Designing a minibinder against adenylylsulfate kinase

The target is adenylylsulfate kinase from an unclassified Lactobacillus: METKVLVVSGITASGKTSLITALKQICLESTVLSFDDYDIVQLSTTPNIKIPLKKAINQYDISELMLDFKQSYHQIPLILLDFPFGYYHQELRPYIDWVVYLNTPLDITFARQLIRDEQSSNAQEIINWAKTYLSQARPYFVDNQSYVAQSADLILDGTTSIAQEVAQVRKLIE

The starting binder has 71 residues in three helices: SARERRRRRRRPRVLGEVRRLLAQLSEAERRGASDAEKRSIRNRIQILKGLAIQVGDMELVERIEELEEAR

Computed backbone of the complex, before any changes:
């Protein structure tokens, strides 16, 4: 059986989960695999280098994801991958048919992440969160957006409606 | 939530690995190991921090930084 593989990439809180859920509901013979479901604590034996992202991606050991992927590959018409690195992980690259990058402005993803994750936090905890976001997370997210989106087959504005996003994805993969 | 389950599973494993790597770094520093060896250990810690950022677990990022500073 021929299996098509669609990757949806974007930073946290960009809207990937909502888009994938909507696609799953209209592509009834599909399955979803998500990078976030795997611990990825083991790192590749490949020599480490200091970030940038383009040199770090292949050091994430996705072998557990690949086991689940291969159980579905050739068994189902469509695999939807919630995967943050687009085309750039060597283990997945040979199988990927399309990459959609969900390009949501960082002020929007910042607000969404804060609302999602910090509802029970006091004021000092939120200030500390924002300091860590600025010093550590924001540079990482900028690097992901700039590097990963450039090879995508379709770049979506993650502030548009899910219906519009689905329509564009369907046009791509027809 | 699925996000809370993932965090509960992931955090102890990541923090355990970071502690192990920091102990290795401290040992390498004491014996005068090469810059390349020390850099390799530091880079592995940064890759794990990148994982925490990628999955949106900012508390884990803060905990990793606290471990780095406490060394």
């Amino acid at each position: 059986m021929e299996t098509k593989v669609l990757v949806v990439s974007g930073i946290t809180a960009s809207g990937k989960t909502s888009l994938i859920t909507a696609l799953k509901q209209i592509c009834l013979e599909s399955t979803v695999l998500s990078f976030d479901d795997y611990d990825i604590v083991q790192l590749s034996t490949t020599p480490n280098i200091k970030i940038p992202l383009k040199k770090a991606i292949n050091q994430y050991d996705i072998s557990e994801l690949m086991l689940d992927f291969k159980q579905s590959y050739h068994q189902i018409p469509l695999i939807l991958l919630d995967f943050p690195f687009g085309y750039y992980h060597q283990e997945l690259r040979p199988y990927i048919d399309w990459v959609v990058y969900l390009n949501t402005p960082l002020d929007i993803t910042f607000a969404r992440q804060l609302i999602r994750d910090e509802q029970s936090s006091n004021a000092q905890e939120i200030i500390n969160w924002a300091k860590t976001y600025l010093s550590q997370a924001r540079p990482y997210f900028v690097d992901n957006q700039s590097y990963v989106a450039q090879s995508a087959d379709l770049i979506l504005d993650g502030t548009t409606s899910i219906a519009q996003e689905v329509a564009q994805v369907r046009k791509l993969i027809e | 939530s699925a996000r809370e389950r993932r965090r509960r599973r992931r955090r102890p494993r990541v923090l355990g690995e970071v502690r192990r790597l920091l102990a290795q770094l401290s040992e390498a520093e004491r014996r005068g190991a090469s810059d390349a060896e020390k850099r390799s250990i530091r880079n592995r810690i940064q890759i794990l921090k990148g994982l925490a950022i990628q999955v949106g677990d900012m508390e884990l990022v803060e905990r990793i930084e606290e471990l780095e500073e406490a060394r």

The target's site includes an acidic stretch from Asp36 to Asp39, the loop that follows it, a nonpolar patch around Phe35, Tyr60 and Phe85, and a helical face from Trp129 to Phe141. All structures here are computer models, and the effects on binding are predicted from them, not measured.

Each trial mutates the template, the best design so far. Mutations are always in the binder, and three-letter residue names belong to the target unless marked as the binder's.

Trial 1. What comes of changing arginine 13 to lysine, isoleucine 47 to leucine, lysine 49 to arginine and methionine 58 to leucine? Arginine 13 pairs with Asp39, and lysine 49 grazes Gln136. Isoleucine 47 rests on Leu43, Gln59 and Tyr60, and methionine 58 on Trp129, Thr132, Tyr133 and Ala137.

Result: A predicted gain, and all four mutations enter the template. Lysine 13 keeps the salt bridge and adds Val41, leucine 47 adds Ala56, and leucine 58 gives up only Thr132. A closer fit with unchanged chemistry may explain it, though no single mutation can be credited.

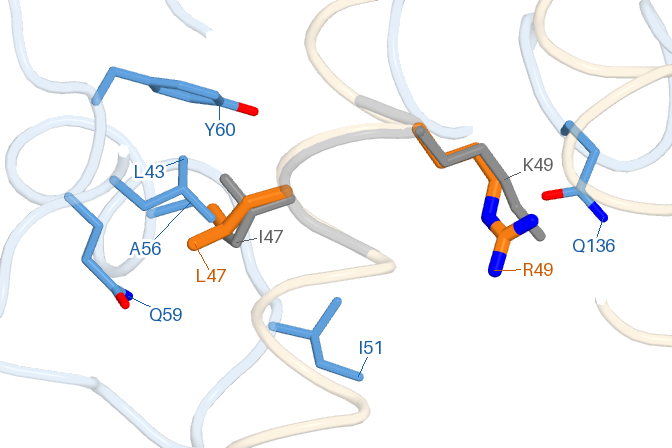
Isoleucine 47 to leucine and lysine 49 to arginine near Leu43, Tyr60 and Gln136, with old side chains gray, new ones orange and target residues blue. Each close-up shows one of several predicted models, with close polar atoms joined by dashes; the text follows the consensus of the predictions, so the two can differ.

Trial 2. How do valine 14 to isoleucine and arginine 44 to phenylalanine fare? The valine just brushes Val41, while the arginine lies on Leu43 and hydrogen-bonds to the Ser44 backbone.

Result: The pair is predicted to impair binding. Phenylalanine meets Leu43 and Pro47 but cannot donate that hydrogen bond, a possible cause. The binder's Leu48 also loses Val41.

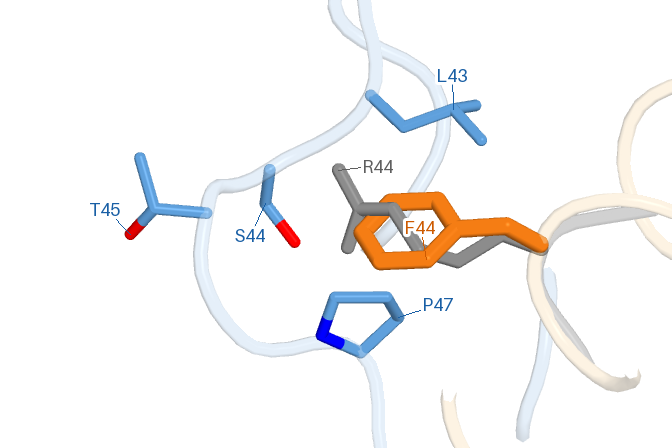
Arginine 44 to phenylalanine, beside Leu43, Ser44 and Pro47.

Trial 3. What if arginine 44 goes to glutamate and leucine 47 to arginine? Both touch Leu43, and the leucine also sits against Ala56, Gln59 and Tyr60.

Result: The calculation disfavors this design. The binder shifts, glutamate 44 has no lasting partner, and arginine 47 lies on Thr46 and Asn48. A charged group probably suits the leucine's largely nonpolar niche poorly.

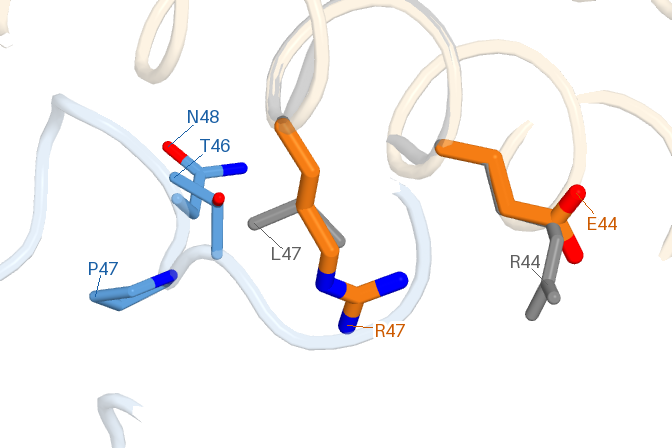
Leucine 47 to arginine and arginine 44 to glutamate near Thr46, Pro47 and Asn48, with the old binder overlaid on the new pose.

Trial 4. What follows from glutamate 17 to tyrosine, asparagine 43 to alanine, arginine 44 to serine and leucine 47 to asparagine? Glutamate 17 touches Val41, asparagine 43 bonds to the backbone of Asn48 and Ile49, and positions 44 and 47 share Leu43.

Result: A weaker binder is expected. Tyrosine keeps Val41 and asparagine 47 bonds to Gln59, but the side-chain bonds from 43 and 44 to the loop vanish, as does packing on Ala56 and Tyr60. The binder's Arg9 also leaves Asp39. Any of these could contribute.

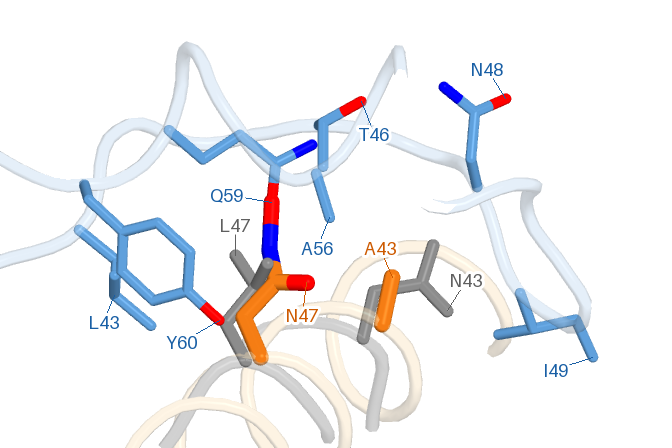
Leucine 47 to asparagine and asparagine 43 to alanine, among Leu43, Asn48, Gln59 and Tyr60.

Trial 5. Where do glutamate 17 to alanine and leucine 58 to proline lead? The glutamate contacts Val41, and the leucine nestles against Trp129, Tyr133 and Ala137.

Result: They give a predicted loss. Alanine falls short of Val41, and proline trades Tyr133 and Ala137 for Gln113 and Asp117. It likely covers the nonpolar face less well and may reshape the start of the binder's third helix.

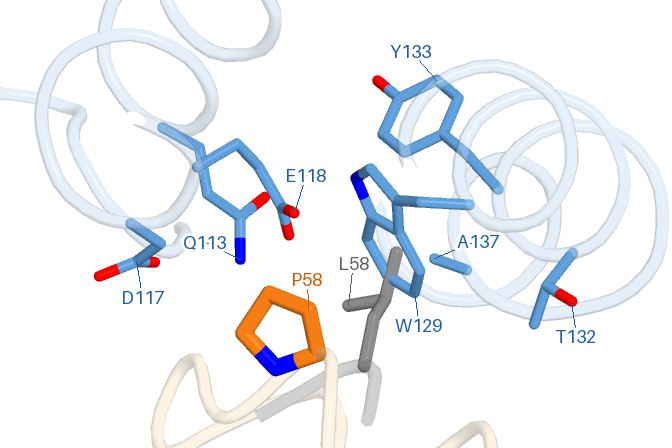
Leucine 58 to proline, with Gln113, Asp117, Trp129 and Tyr133.

Trial 6. What is the effect of arginine 6 to tyrosine with arginine 39 to alanine? Arginine 6 leans on Asp36 and forms a salt bridge with Asp37, whereas arginine 39 has no regular target partner.

Result: The predicted loss is large. Tyrosine still touches Asp36, and alanine makes no stable contact. The missing charge pair with Asp37 is the likeliest cause.

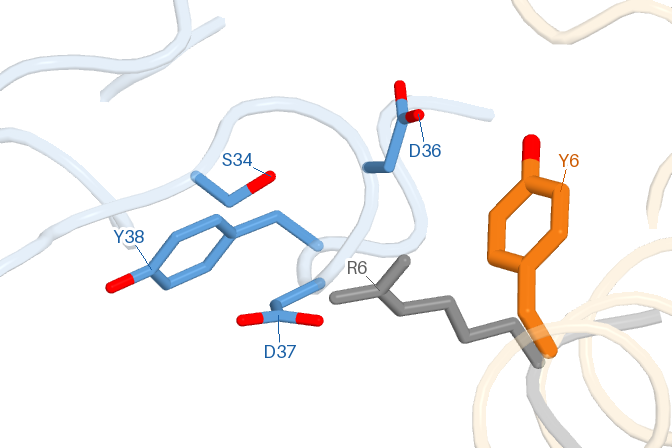
Arginine 6 to tyrosine, next to Asp36 and Asp37.

Trial 7. How does the interface respond to asparagine 43 to aspartate, leucine 47 to glutamine, arginine 49 to phenylalanine and glutamate 65 to serine? Position 43 holds the loop backbone and 47 packs between Leu43 and Tyr60. Position 49 skims Gln136, to which 65 hydrogen-bonds.

Result: This is expected to be a much weaker binder. Aspartate loses Ile49, glutamine leaves Ala56, Gln59 and Tyr60, and neither phenylalanine nor serine holds Gln136. Losses in several places probably add up.

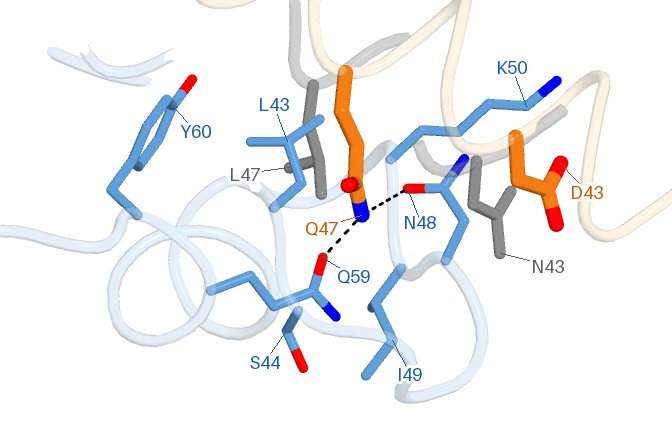
Leucine 47 to glutamine and asparagine 43 to aspartate, near Leu43, Asn48, Ile49 and Tyr60.

Trial 8. What about arginine 3 to aspartate, serine 40 to tryptophan, arginine 44 to glutamate and leucine 51 to methionine? Arginine 3 lies near the like-charged Arg116 but pairs with Asp117. Serine 40 grazes Pro47, arginine 44 bonds to the Ser44 backbone, and leucine 51 packs on Phe35 and Ile40.

Result: The combination is predicted to impair binding. Aspartate pairs with Arg116 and tryptophan covers Thr45 through Pro47, yet the Ser44 bond goes and methionine exchanges Ile40 for Tyr60. Those losses may outweigh the additions.

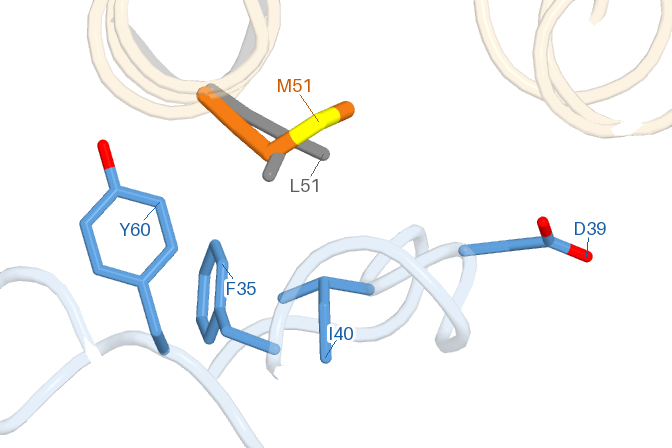
Leucine 51 to methionine, among Phe35, Ile40 and Tyr60.

Trial 9. What happens with arginine 9 to glutamine and leucine 58 to asparagine? The arginine binds Asp39 and the Asp37 backbone, and the leucine covers Trp129, Tyr133 and Ala137.

Result: The calculation strongly disfavors them. Glutamine loses hold of the target, and asparagine retains only Trp129. Both a salt bridge and nonpolar packing disappear, and either could be responsible.

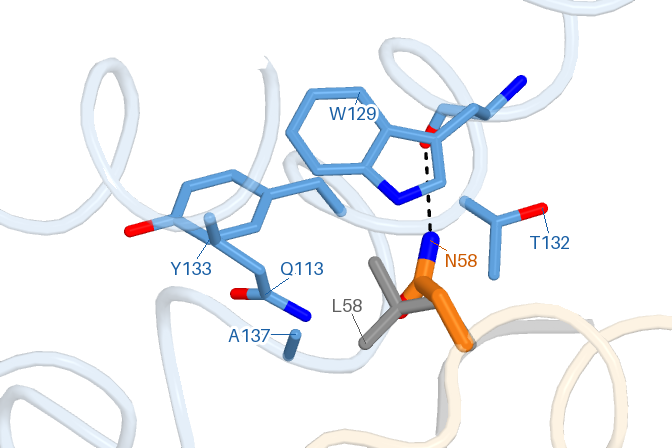
Leucine 58 to asparagine, facing Trp129, Tyr133 and Ala137.

Trial 10. How do arginine 39 to glutamate and glutamine 54 to isoleucine play out? The arginine makes no consistent contact, and the glutamine rests on Pro84 and Tyr140.

Result: They are predicted to improve binding, and both join the template. Glutamate hardly reaches Asn48, while isoleucine adds Phe35, Tyr60 and Phe85. A hydrocarbon side chain in this aromatic pocket is the probable reason, although it is not tested alone.

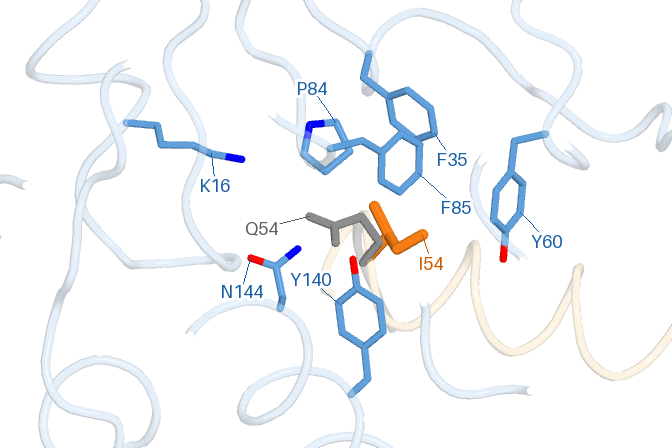
Glutamine 54 to isoleucine, amid Phe35, Tyr60, Pro84, Phe85 and Tyr140.

Trial 11. What do isoleucine 53 to leucine and isoleucine 54 to phenylalanine do? The first touches Gln136, Ala137, Tyr140 and Phe141, and the second occupies the aromatic pocket.

Result: A predicted loss follows. Leucine lets go of Gln136 and Phe141, and phenylalanine gains the target's Leu53 but loses Phe35. All these side chains are hydrophobic, so shape seems to matter too.

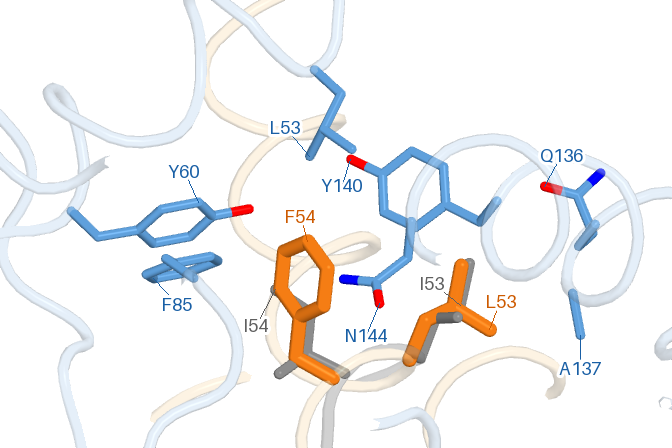
Isoleucine 54 to phenylalanine and isoleucine 53 to leucine, near Tyr60, Phe85, Ala137 and Tyr140.

Trial 12. What comes of alanine 36 to glutamate and glutamate 62 to glutamine? The alanine is clear of the target, and the glutamate touches Thr132.

Result: Predicted binding is essentially unchanged, and the template stays. Position 36 remains unengaged, while glutamine hydrogen-bonds to Thr132 and the Asn128 backbone. Such bonds may merely replace ones to water.

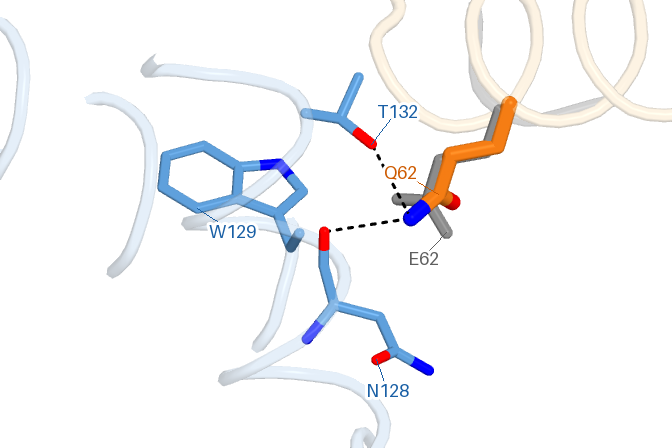
Glutamate 62 to glutamine, beside Asn128, Trp129 and Thr132.

Trial 13. What if asparagine 43 goes to threonine, glutamine 46 to valine, leucine 51 to lysine and valine 55 to glutamine? Position 43 contacts Asn48 and Ile49, and 46 brushes Ile51. Both 51 and 55 pack on Phe35, also touching Ile40 and Asp36 respectively.

Result: The set is predicted to impair binding severely. Threonine moves to Pro47 and valine 46 loses contact. Lysine and glutamine bond to the target backbone, but glutamine leaves Phe35, and the binder's Arg6 loses Asp37. Placing charged and polar groups by Phe35 is plausibly costly.

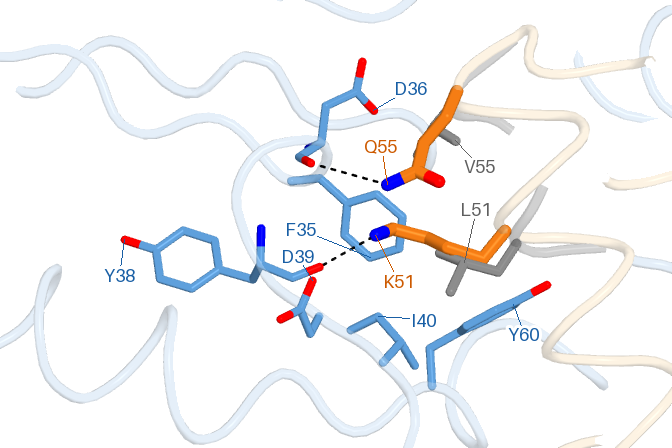
Leucine 51 to lysine and valine 55 to glutamine, around Phe35, Asp36, Tyr38 and Ile40.

Trial 14. How do arginine 6 to lysine, arginine 7 to alanine, leucine 51 to tyrosine and glutamate 65 to aspartate fare together? The arginines pair with Asp37 and Asp117 respectively, the leucine touches Phe35 and Ile40, and the glutamate bonds to Gln136.

Result: The calculation finds little difference, so none is kept. Alanine drops Asp117, but lysine, tyrosine and aspartate preserve the other contacts named, and tyrosine adds a bond to the Tyr38 backbone. The Asp117 bridge may be dispensable, or its loss offset.

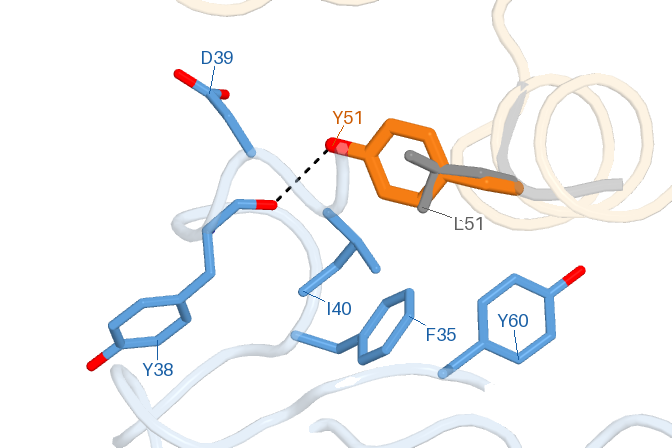
Leucine 51 to tyrosine, with Phe35, Tyr38, Asp39 and Ile40.

Trial 15. What follows from lysine 13 to glutamine and valine 61 to glutamate? The lysine forms a salt bridge with Asp39, and the valine sits on Thr132 and Gln136.

Result: A much weaker binder is expected. Glutamine touches Asp39 without a charge to pair with it. Glutamate 61 loses Thr132, and the binder's Glu65 comes off Gln136. Either mutation may be to blame.

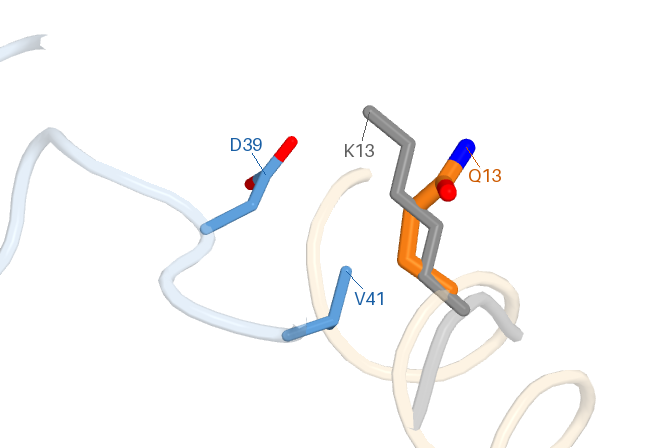
Lysine 13 to glutamine, near Asp39 and Val41.

Trial 16. What is the effect of arginine 7 to tryptophan and glutamate 62 to methionine? The arginine pairs with Asp117 close to Arg116, and the glutamate contacts Thr132.

Result: The prediction barely moves, leaving the template in place. Tryptophan lies on Asp117, and methionine spreads over Asn128, Trp129 and Thr132. Both positions again appear tolerant.

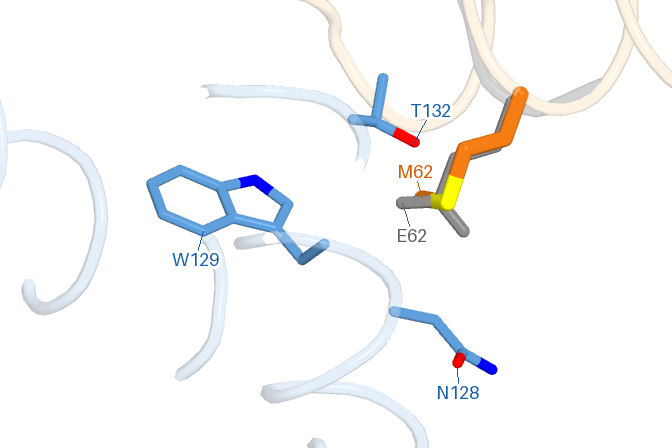
Glutamate 62 to methionine, alongside Asn128, Trp129 and Thr132.

Trial 17. Where do arginine 49 to lysine and glycine 50 to asparagine lead? The arginine only skims Gln136, and the glycine Tyr60.

Result: The calculation favors the pair, and both are carried forward. Lysine still just grazes Gln136, but asparagine packs on Tyr140. The binder's Gln46 and Leu47 reach the target's Leu53, and that glutamine bonds to Gln136, though backbone bonds to Tyr60 and Gln113 from positions 51 and 56 lapse. Replacing flexible glycine may fill a gap and steady the helix.

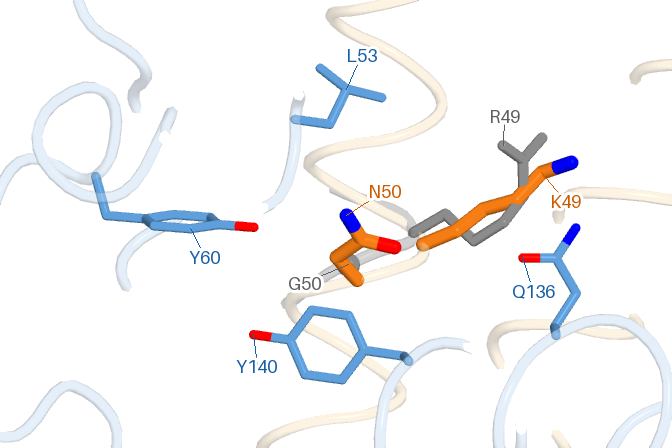
Glycine 50 to asparagine and arginine 49 to lysine, near Leu53, Tyr60, Gln136 and Tyr140.

Trial 18. What happens with arginine 9 to leucine, arginine 10 to leucine, lysine 13 to glutamate and leucine 47 to arginine? Positions 9 and 13 pair with Asp39, and 10 bonds to the backbone of Asp36 and Tyr38. Position 47 packs on Leu43, Leu53, Gln59 and Tyr60.

Result: They bring a large predicted loss. The new leucines all but leave the target, and glutamate puts a negative charge beside Asp39. Arginine 47 bonds to Gln59 but loses Leu53. Stripping the acidic stretch of partners likely explains much of the decline.

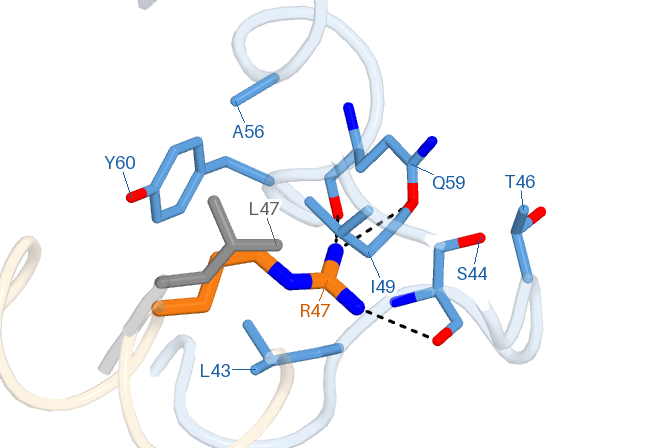
Leucine 47 to arginine, among Leu43, Ile49, Gln59 and Tyr60.

The best design comes from trial 17 and is expected to be a far stronger binder than the start, with a confidently modelled interface: SARERRRRRRRPKVLGEVRRLLAQLSEAERRGASDAEKESIRNRIQLLKNLAIIVGDLELVERIEELEEAR

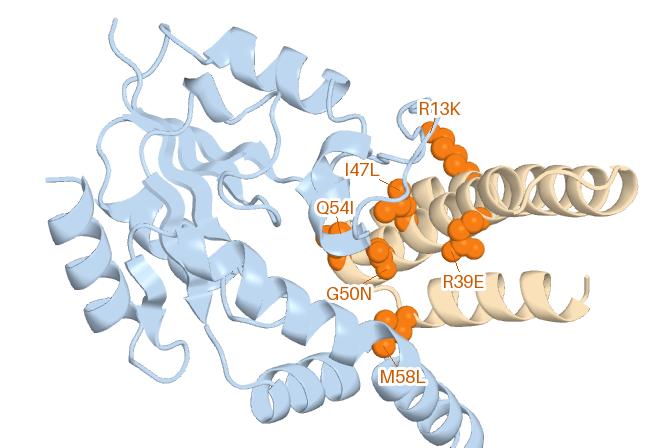
The whole final complex, with the target pale blue, the binder pale orange and side chains that differ from the start as orange spheres.

What does this target want? Since mutations always come in groups, the pattern is an inference. The predictions favor positive side chains at binder positions 6, 9, 10 and 13, facing the target's Asp36 to Asp39. Lysine serves at 13 and appears acceptable at 6. Along the target's following loop, they favor the hydrogen-bond donors asparagine at 43 and arginine at 44.

In the middle, they favor well-fitted hydrophobic side chains: leucine at 47 against Leu43 and Tyr60, leucine or perhaps tyrosine at 51 and valine at 55 against Phe35, and isoleucines at 53 and 54 around Tyr140. Asparagine is preferred to glycine at 50. Leucine at 58 and valine at 61 cover the helix from Trp129 to Ala137, while positions 7, 36 and 62 look forgiving.

The calculation disfavors designs that remove positive charge opposite Asp37 and Asp39, put charged or strongly polar groups at 47, 51, 55, 58 or 61, place proline at 58, or reshape the isoleucine pair. Extra contacts alone do not guarantee a predicted gain.